Mutations in a minibinder against a TonB C-terminal domain

The target was a TonB C-terminal domain-containing protein from Betaproteobacteria, with the sequence: MLYAEAWARKIQLNMTFDMVREAAQKPHTDPLVTVAIRSDGSVESVTFVRPSGVPELDAAIRRIVQSQAPYPPFPPGLARDYDVVEIRRTWFFDMAVRLY

The starting design was a 77-residue minibinder: NNEEEDQLLSPRDKFVAAVARSHKIYKVFLKRAEAKGDKKLMFKFMALFDKYVEILRDPKVDKDAVIKEFEKKLKKL

In silico complex, binder last:
Amino acid sequence: MLYAEAWARKIQLNMTFDMVREAAQKPHTDPLVTVAIRSDGSVESVTFVRPSGVPELDAAIRRIVQSQAPYPPFPPGLARDYDVVEIRRTWFFDMAVRLY
Amino acid sequence: NNEEEDQLLSPRDKFVAAVARSHKIYKVFLKRAEAKGDKKLMFKFMALFDKYVEILRDPKVDKDAVIKEFEKKLKKL
């Protein structure tokens, strides 16, 4: 989905790694996170399908997502069909934040 | 049951699993370069990882073979 890919790219291009740097140095899994975005670009929910095992890192992920809201509103074609889009990605941390 | 889940893995799930395997390998090299303060090498490792993720996106590619090639290239840098 084009909206979801653009959303993930925006997260990766912003300077988000600074917000997680210390927490991401602890041993952790690669968390699987569902972010629900409303048609107006507001965040409906952040759900950890698989948390990282480090509560500080999971909290930082919430802050990254919430701090960049509101996101772009849905384009007309998407807004016609959906009130909410769920974007489910695995988060990887090295010297950057990567979403797949 | 993990056996049923493995047999039903989507192309996307297979892609993400391959990325996770590659990321674990690559982080070892990245951390070694970071410990030496070698920023040039860190950028080379990051670029190589990003390149191989794009290769892994193709559902037709032999992901095990690609990951082995990736690791070999990491070792040569």
């Amino acid at each position: 989905m084009l909206y979801a890919e653009a959303w993930a790219r925006k997260i990766q291009l912003n300077m988000t790694f600074d917000m997680v740097r210390e927490a991401a140095q602890k041993p952790h899994t690669d968390p699987l996170v569902t972010v629900a975005i409303r048609s107006d670009g507001s965040v409906e929910s952040v759900t950890f399908v698989r948390p990282s095992g480090v509560p500080e890192l999971d909290a930082a992920i919430r802050r990254i997502v919430q701090s960049q809201a509101p996101y772009p509103p849905f384009p007309p074609g998407l807004a016609r069909d959906y009130d909410v889009v769920e974007i489910r990605r695995t988060w990887f941390f090295d010297m950057a934040v990567r979403l797949y | 049951n993990n056996e049923e889940e493995d047999q039903l893995l989507s192309p996307r799930d297979k892609f993400v699993a391959a990325v996770a395997r590659s990321h674990k390998i690559y982080k070892v090299f990245l951390k070694r370069a970071e410990a030496k303060g070698d920023k040039k090498l860190m950028f080379k490792f990051m670029a190589l990882f990003d390149k191989y993720v794009e290769i892994l996106r193709d559902p037709k590619v032999d992901k095990d073979a690609v990951i082995k090639e990736f690791e070999k290239k990491l070792k040569k840098l």

The binder's first two helices lay against target strand residues Thr90, Phe92, Phe93, Arg98 and Tyr100 and loop residues Asp94 and Met95. All structures and changes in binding reported here were computed, not measured.

1. Asp50Glu improved predicted affinity over the starting design. In binder helix 2, Glu50 kept the salt bridge to target Arg98 and also packed against that residue, probably through its extra methylene group. Binder Phe43 gained contact with target Met95, while binder Tyr26 lost its hydrogen bond to target Arg98. This mutant became the best design so far.

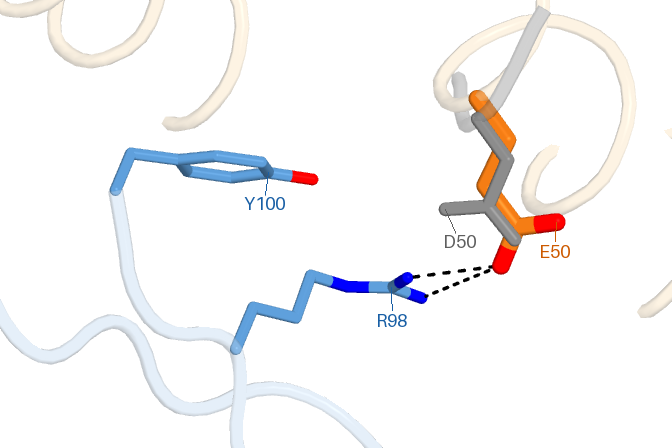
Asp50Glu beside target Arg98 and Tyr100, with the old side chain gray, the new one orange and target residues blue. Only one of the repeated predictions is pictured each time, with dashes for its possible hydrogen bonds; the text counts only contacts that most of the models share.

2. After Met46Arg and Val53Ile, predicted affinity was much lower. Both helix 2 positions kept their partners, target Met95 and Tyr100 respectively, but binder Glu50 stopped packing on target Arg98. A positive charge near that arginine may have been unfavorable, although the bulkier isoleucine could also have contributed. Neither mutation was kept.

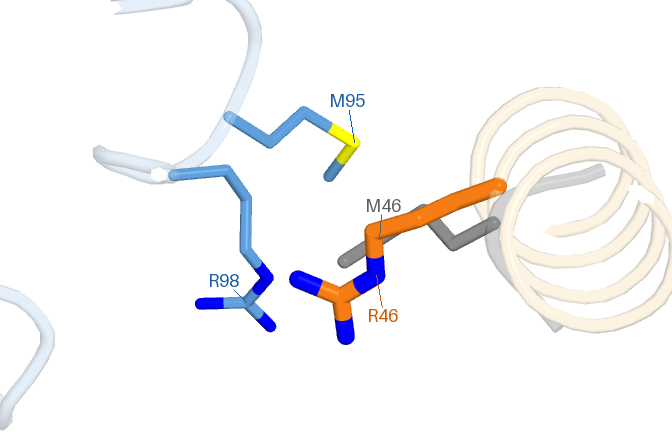
Met46Arg with target Met95 and Arg98.

3. The Gln7Ile and Phe43Gln changes greatly hurt predicted binding, and the mutant could not be placed reliably on the target. Binder Gln7, in the N-terminal strand, had made no stable contact, whereas Phe43 in helix 2 had rested on target Met95. A polar amide may have been a poor partner for that hydrophobic side chain. Both mutations were dropped.

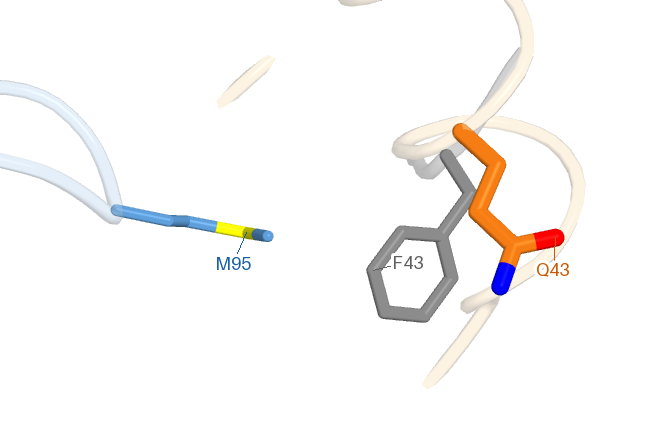
Phe43Gln near target Met95, with the mutant laid onto the earlier design's pose.

4. With Ser10Gln and Lys27Met, modelled binding deteriorated sharply. Binder loop position 10 had no lasting contact in either form. In helix 1, Lys27 had donated a hydrogen bond to the backbone of target Phe93, which a methionine side chain cannot do. Met27 packed on target Asp94 instead, and binder His23 lost its hydrogen bond to that aspartate. The pair was discarded.

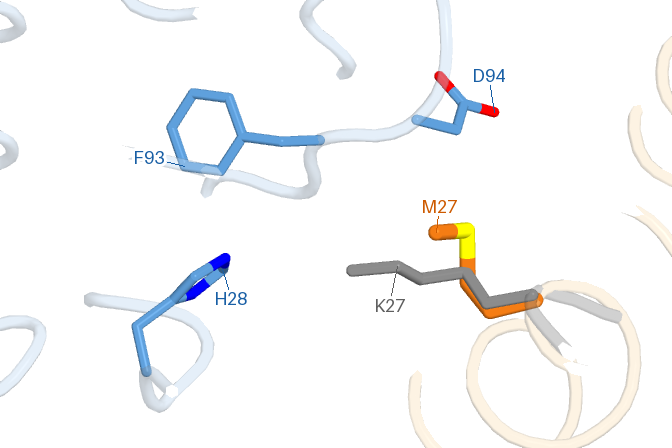
Lys27Met with target His28, Phe93 and Asp94.

5. The Gln7Ile, Leu9Asp mutant showed roughly the same predicted binding as the best design so far. Neither strand position engaged the target steadily before or after, and neither mutation was kept. The tolerance of Ile7 here pointed to Phe43Gln as the likelier cause of the loss in mutant 3.

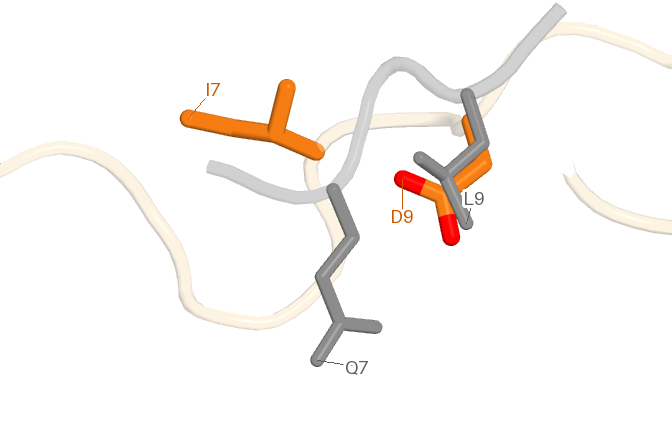
Gln7Ile and Leu9Asp, with no target residue close enough to be drawn.

6. Leu9Asp with Glu71Arg left predicted affinity about as it was. Binder position 9 and position 71, in helix 3, both stayed out of regular contact with the target, which probably explained why even a charge reversal mattered little. Neither was carried forward.

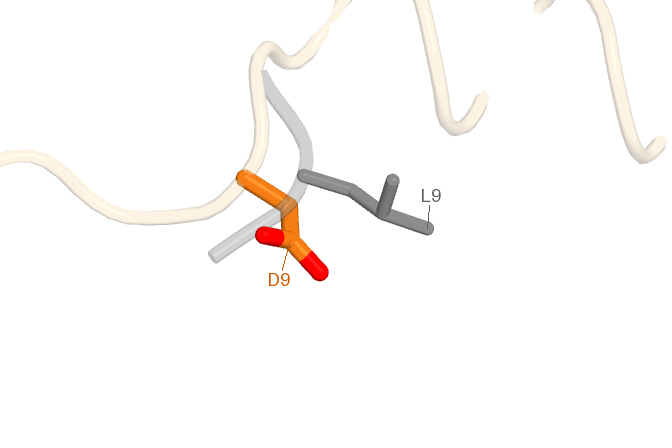
Leu9Asp, with no target residue near enough to be shown.

7. After Arg12Trp, Tyr26Leu, Leu30Ile and Glu50Asp, computed affinity was far lower. Binder loop residue 12 left the like-charged target Arg89 and packed on target Tyr100. In helix 1, Leu26 only grazed target Asp94, and Ile30 only grazed target Met95. Asp50 kept the salt bridge to target Arg98 but lost the packing. Binder His23 gained contact with target Phe93 and Asp94, while binder Lys27 lost its hydrogen bond. A looser fit around the target loop was a plausible cause, but no single mutation could be blamed, and none was kept.

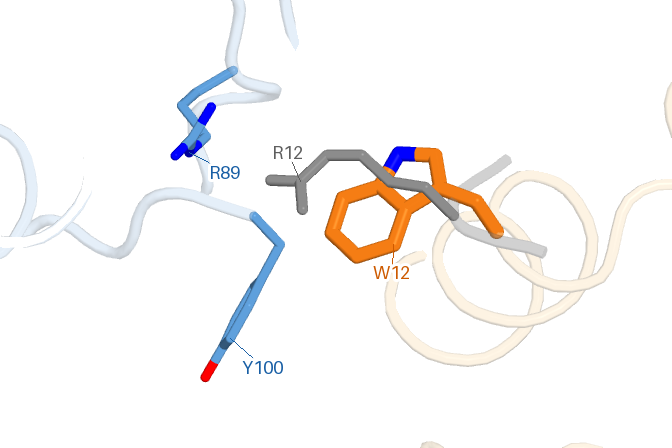
Arg12Trp with target Arg89 and Tyr100.

8. The Lys27Met change alone severely hurt predicted binding and was dropped. The hydrogen bond to the target Phe93 backbone again gave way to packing on target Asp94. Binder His23 lost its hydrogen bond, and binder Leu30 and Phe43 lost contact with target Met95. This mutation was thus enough to account for the loss in mutant 4, suggesting that the lysine's amino group helped hold helix 1 against the target loop.

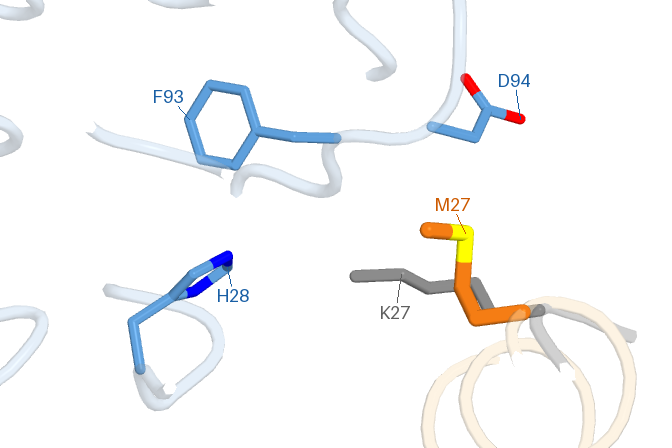
The single mutation Lys27Met beside target His28, Phe93 and Asp94.

9. With Val19Ile and Tyr26Asn, predicted binding deteriorated greatly, and no dependable pose emerged. In helix 1, Val19 had packed on target Phe92 and Tyr100, and Tyr26 on target Asp94. Isoleucine may have crowded the aromatic rings, or asparagine may have been too short to reach the loop. Neither was retained.

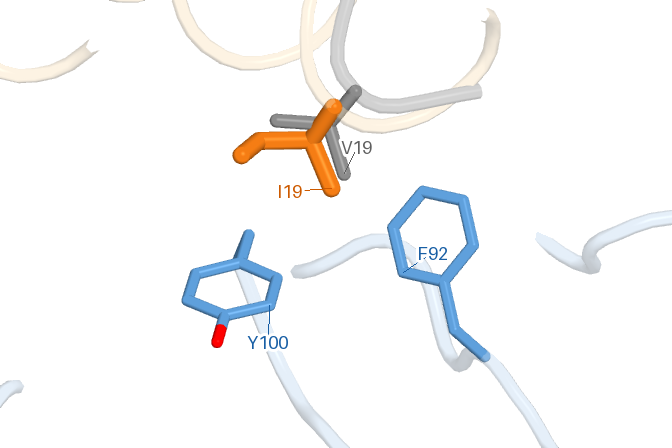
Val19Ile with target Phe92 and Tyr100.

10. For Tyr26Phe, the computed result was a loss relative to the best design so far. The ring still packed on target Asp94, but binder Phe43 and Met46 lost contact with target Met95, and binder Glu50 no longer packed on target Arg98. The missing hydroxyl, a hydrogen-bonding group in the starting design, may have helped organize this polar patch. Tyrosine was kept.

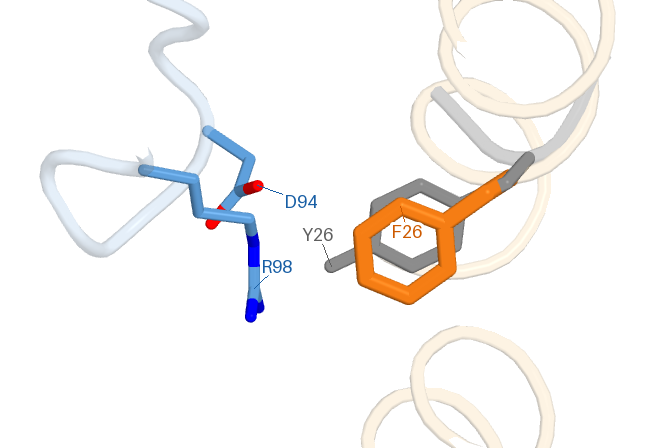
Tyr26Phe with target Asp94 and Arg98.

11. Val16His with Leu30Phe greatly weakened predicted affinity, leaving the binder's placement uncertain. In helix 1, Val16 had rested on target Thr90 and Tyr100, and Leu30 on target Asp94 and Met95. Either rigid ring may have been too bulky for a site that had held an aliphatic side chain. Both mutations were dropped.

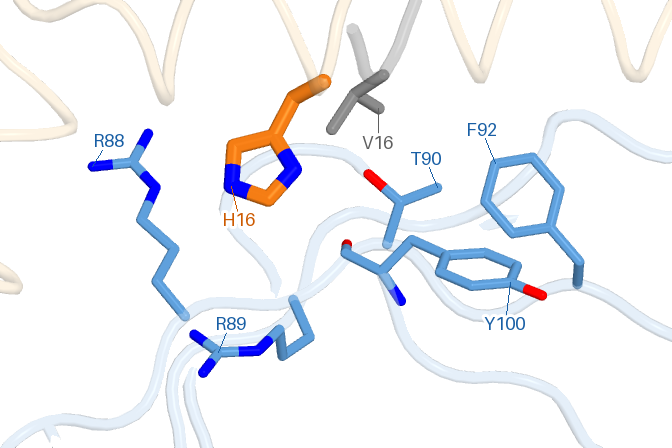
Val16His among target Arg88, Arg89, Thr90, Phe92 and Tyr100.

12. After Arg12Glu, Ala20Ser, His23Tyr and Met42Phe, predicted affinity was much lower, and no reliable complex was obtained. Binder Ala20 and His23 had packed on target Phe92, His23 had hydrogen-bonded to target Asp94, and Met42 had touched target Met95. Glu12 might have complemented target Arg89, but any benefit could have been masked by added polarity at position 20 or bulk at 23 and 42. None was kept.

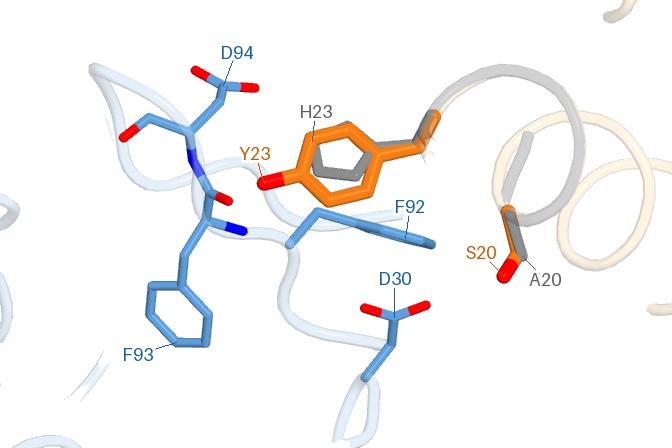
His23Tyr and Ala20Ser near target Asp30, Phe92, Phe93 and Asp94, with the mutant laid onto the earlier design's pose.

13. The Phe15Ile and Val53Pro changes badly hurt modelled binding and gave no trustworthy pose. Binder Phe15 in helix 1 and Val53 in helix 2 had both packed on target Tyr100. Isoleucine offered less surface to that ring, and proline, lacking a backbone amide hydrogen, may have distorted helix 2. Both were discarded.

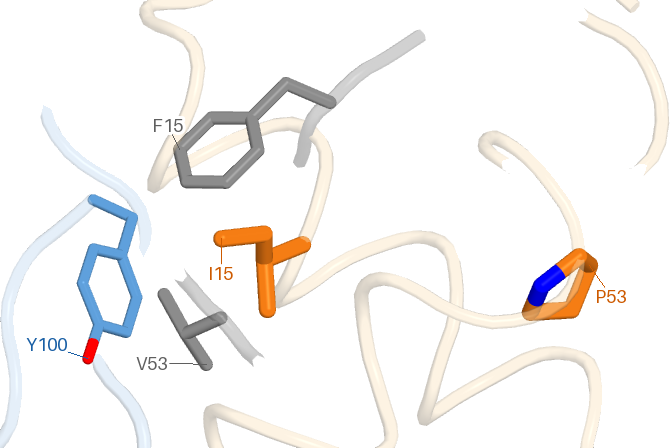
Val53Pro and Phe15Ile near target Tyr100, with the mutant laid onto the earlier design's pose.

14. With Gln7Ile and Met46Ser, predicted binding improved. Binder position 46 exchanged packing on target Met95 for a hydrogen bond to target Arg98, while Ile7 still had no stable contact. Serine was therefore the likelier contributor, although it was not tested alone. A small hydrogen-bond acceptor may have suited the target arginine better than the positive side chain in mutant 2. Both mutations entered the best design so far.

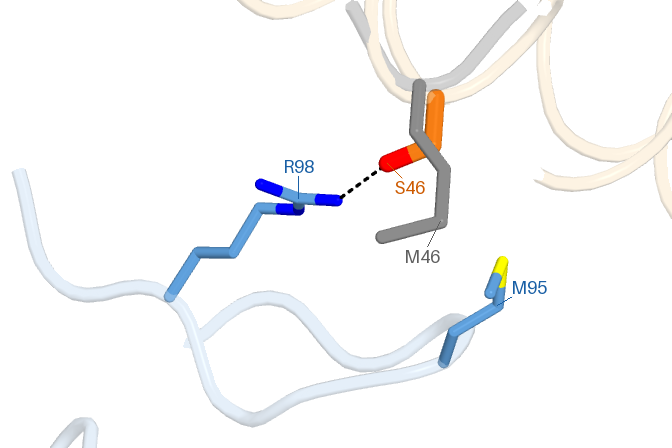
Met46Ser with target Met95 and Arg98.

15. For the mutant combining Glu5Lys, Asp6Arg, Leu9Asp and Ser10Gln, the predicted result was a gain over the best design so far. None of these N-terminal positions had held a steady contact, but the pose now shifted and the segment paired with a target strand. Binder Lys5 packed on target Asp81 and Tyr82 and formed backbone hydrogen bonds with target Asp83 and Val84. Binder Arg6 made salt bridges with target Glu44 and Glu86. Binder Asp9 made backbone hydrogen bonds with target Glu86 and Arg88, a salt bridge with target Arg89, and contacts with target Met1 and Ala4. Binder Gln10 packed on target Arg88.

In exchange, binder Arg12 lost its hydrogen bond to the target Tyr100 backbone, though it also left the like-charged target Arg89, and binder Val16 lost contact with target Thr90. Leu9Asp had shown no benefit in mutants 5 and 6, so replacing the acidic residues at 5 and 6 with basic ones may have let the segment dock on this acidic surface. All four mutations were carried forward.

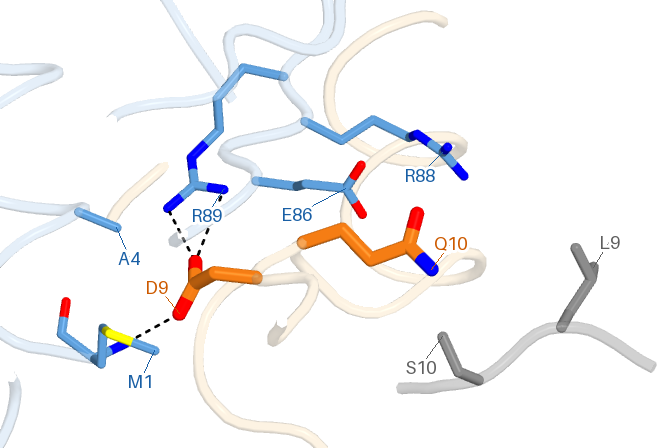
Leu9Asp and Ser10Gln with target Met1, Ala4, Glu86, Arg88 and Arg89, the earlier binder being laid onto this mutant's pose.

16. Lys31Thr left predicted affinity essentially unchanged. Neither side chain at this helix 1 position made a lasting target contact, and the mutation was not adopted.

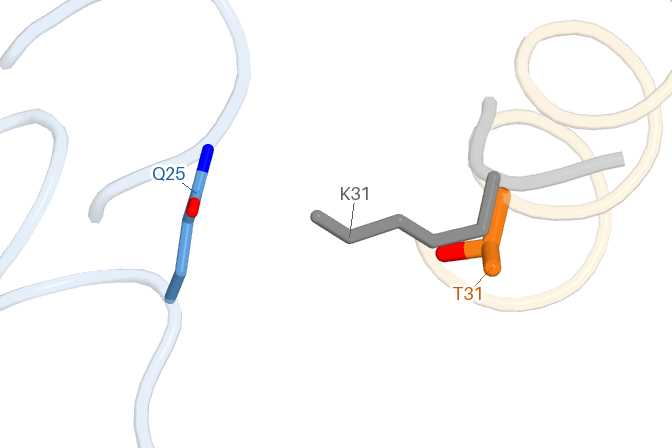
Lys31Thr with target Gln25.

Mutant 15 was the best design overall, with a confidently modelled interface and much stronger predicted binding than the starting design. It carried Glu5Lys, Asp6Arg, Gln7Ile, Leu9Asp, Ser10Gln, Met46Ser and Asp50Glu: NNEEKRILDQPRDKFVAAVARSHKIYKVFLKRAEAKGDKKLMFKFSALFEKYVEILRDPKVDKDAVIKEFEKKLKKL

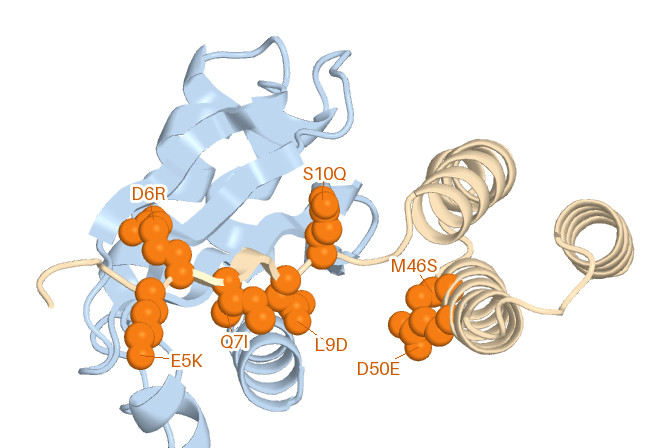
The final complex, with the target pale blue, the binder pale orange and side chains differing from the start shown as orange spheres.

The predictions favored a binder with an N-terminal strand that paired with the target backbone from Asp83 to Arg88. In the best design this strand had basic residues at 5 and 6 facing the acidic surface, isoleucine at 7 against target Met1, Tyr82 and Val85, and aspartate at 9 opposite target Arg89. On the helices, the predictions favored retaining hydrophobic Phe15, Val19, Ala20, Phe49 and Val53 against target Phe92 and Tyr100, and Leu30, Met42 and Phe43 against target Met95. Binder His23, Tyr26 and Lys27 supplied hydrogen bonds to target Asp94 and the Phe93 backbone, while target Arg98 was best matched by glutamate at 50 and a small hydroxyl side chain at 46.

The clearest changes to avoid were removing the amino group at binder position 27 or the hydroxyl at 26. Evidence from combined mutations also argued, less firmly, against positive charge at 46, a polar residue at 43, proline in helix 2 and bulkier side chains at the closely packed helical positions.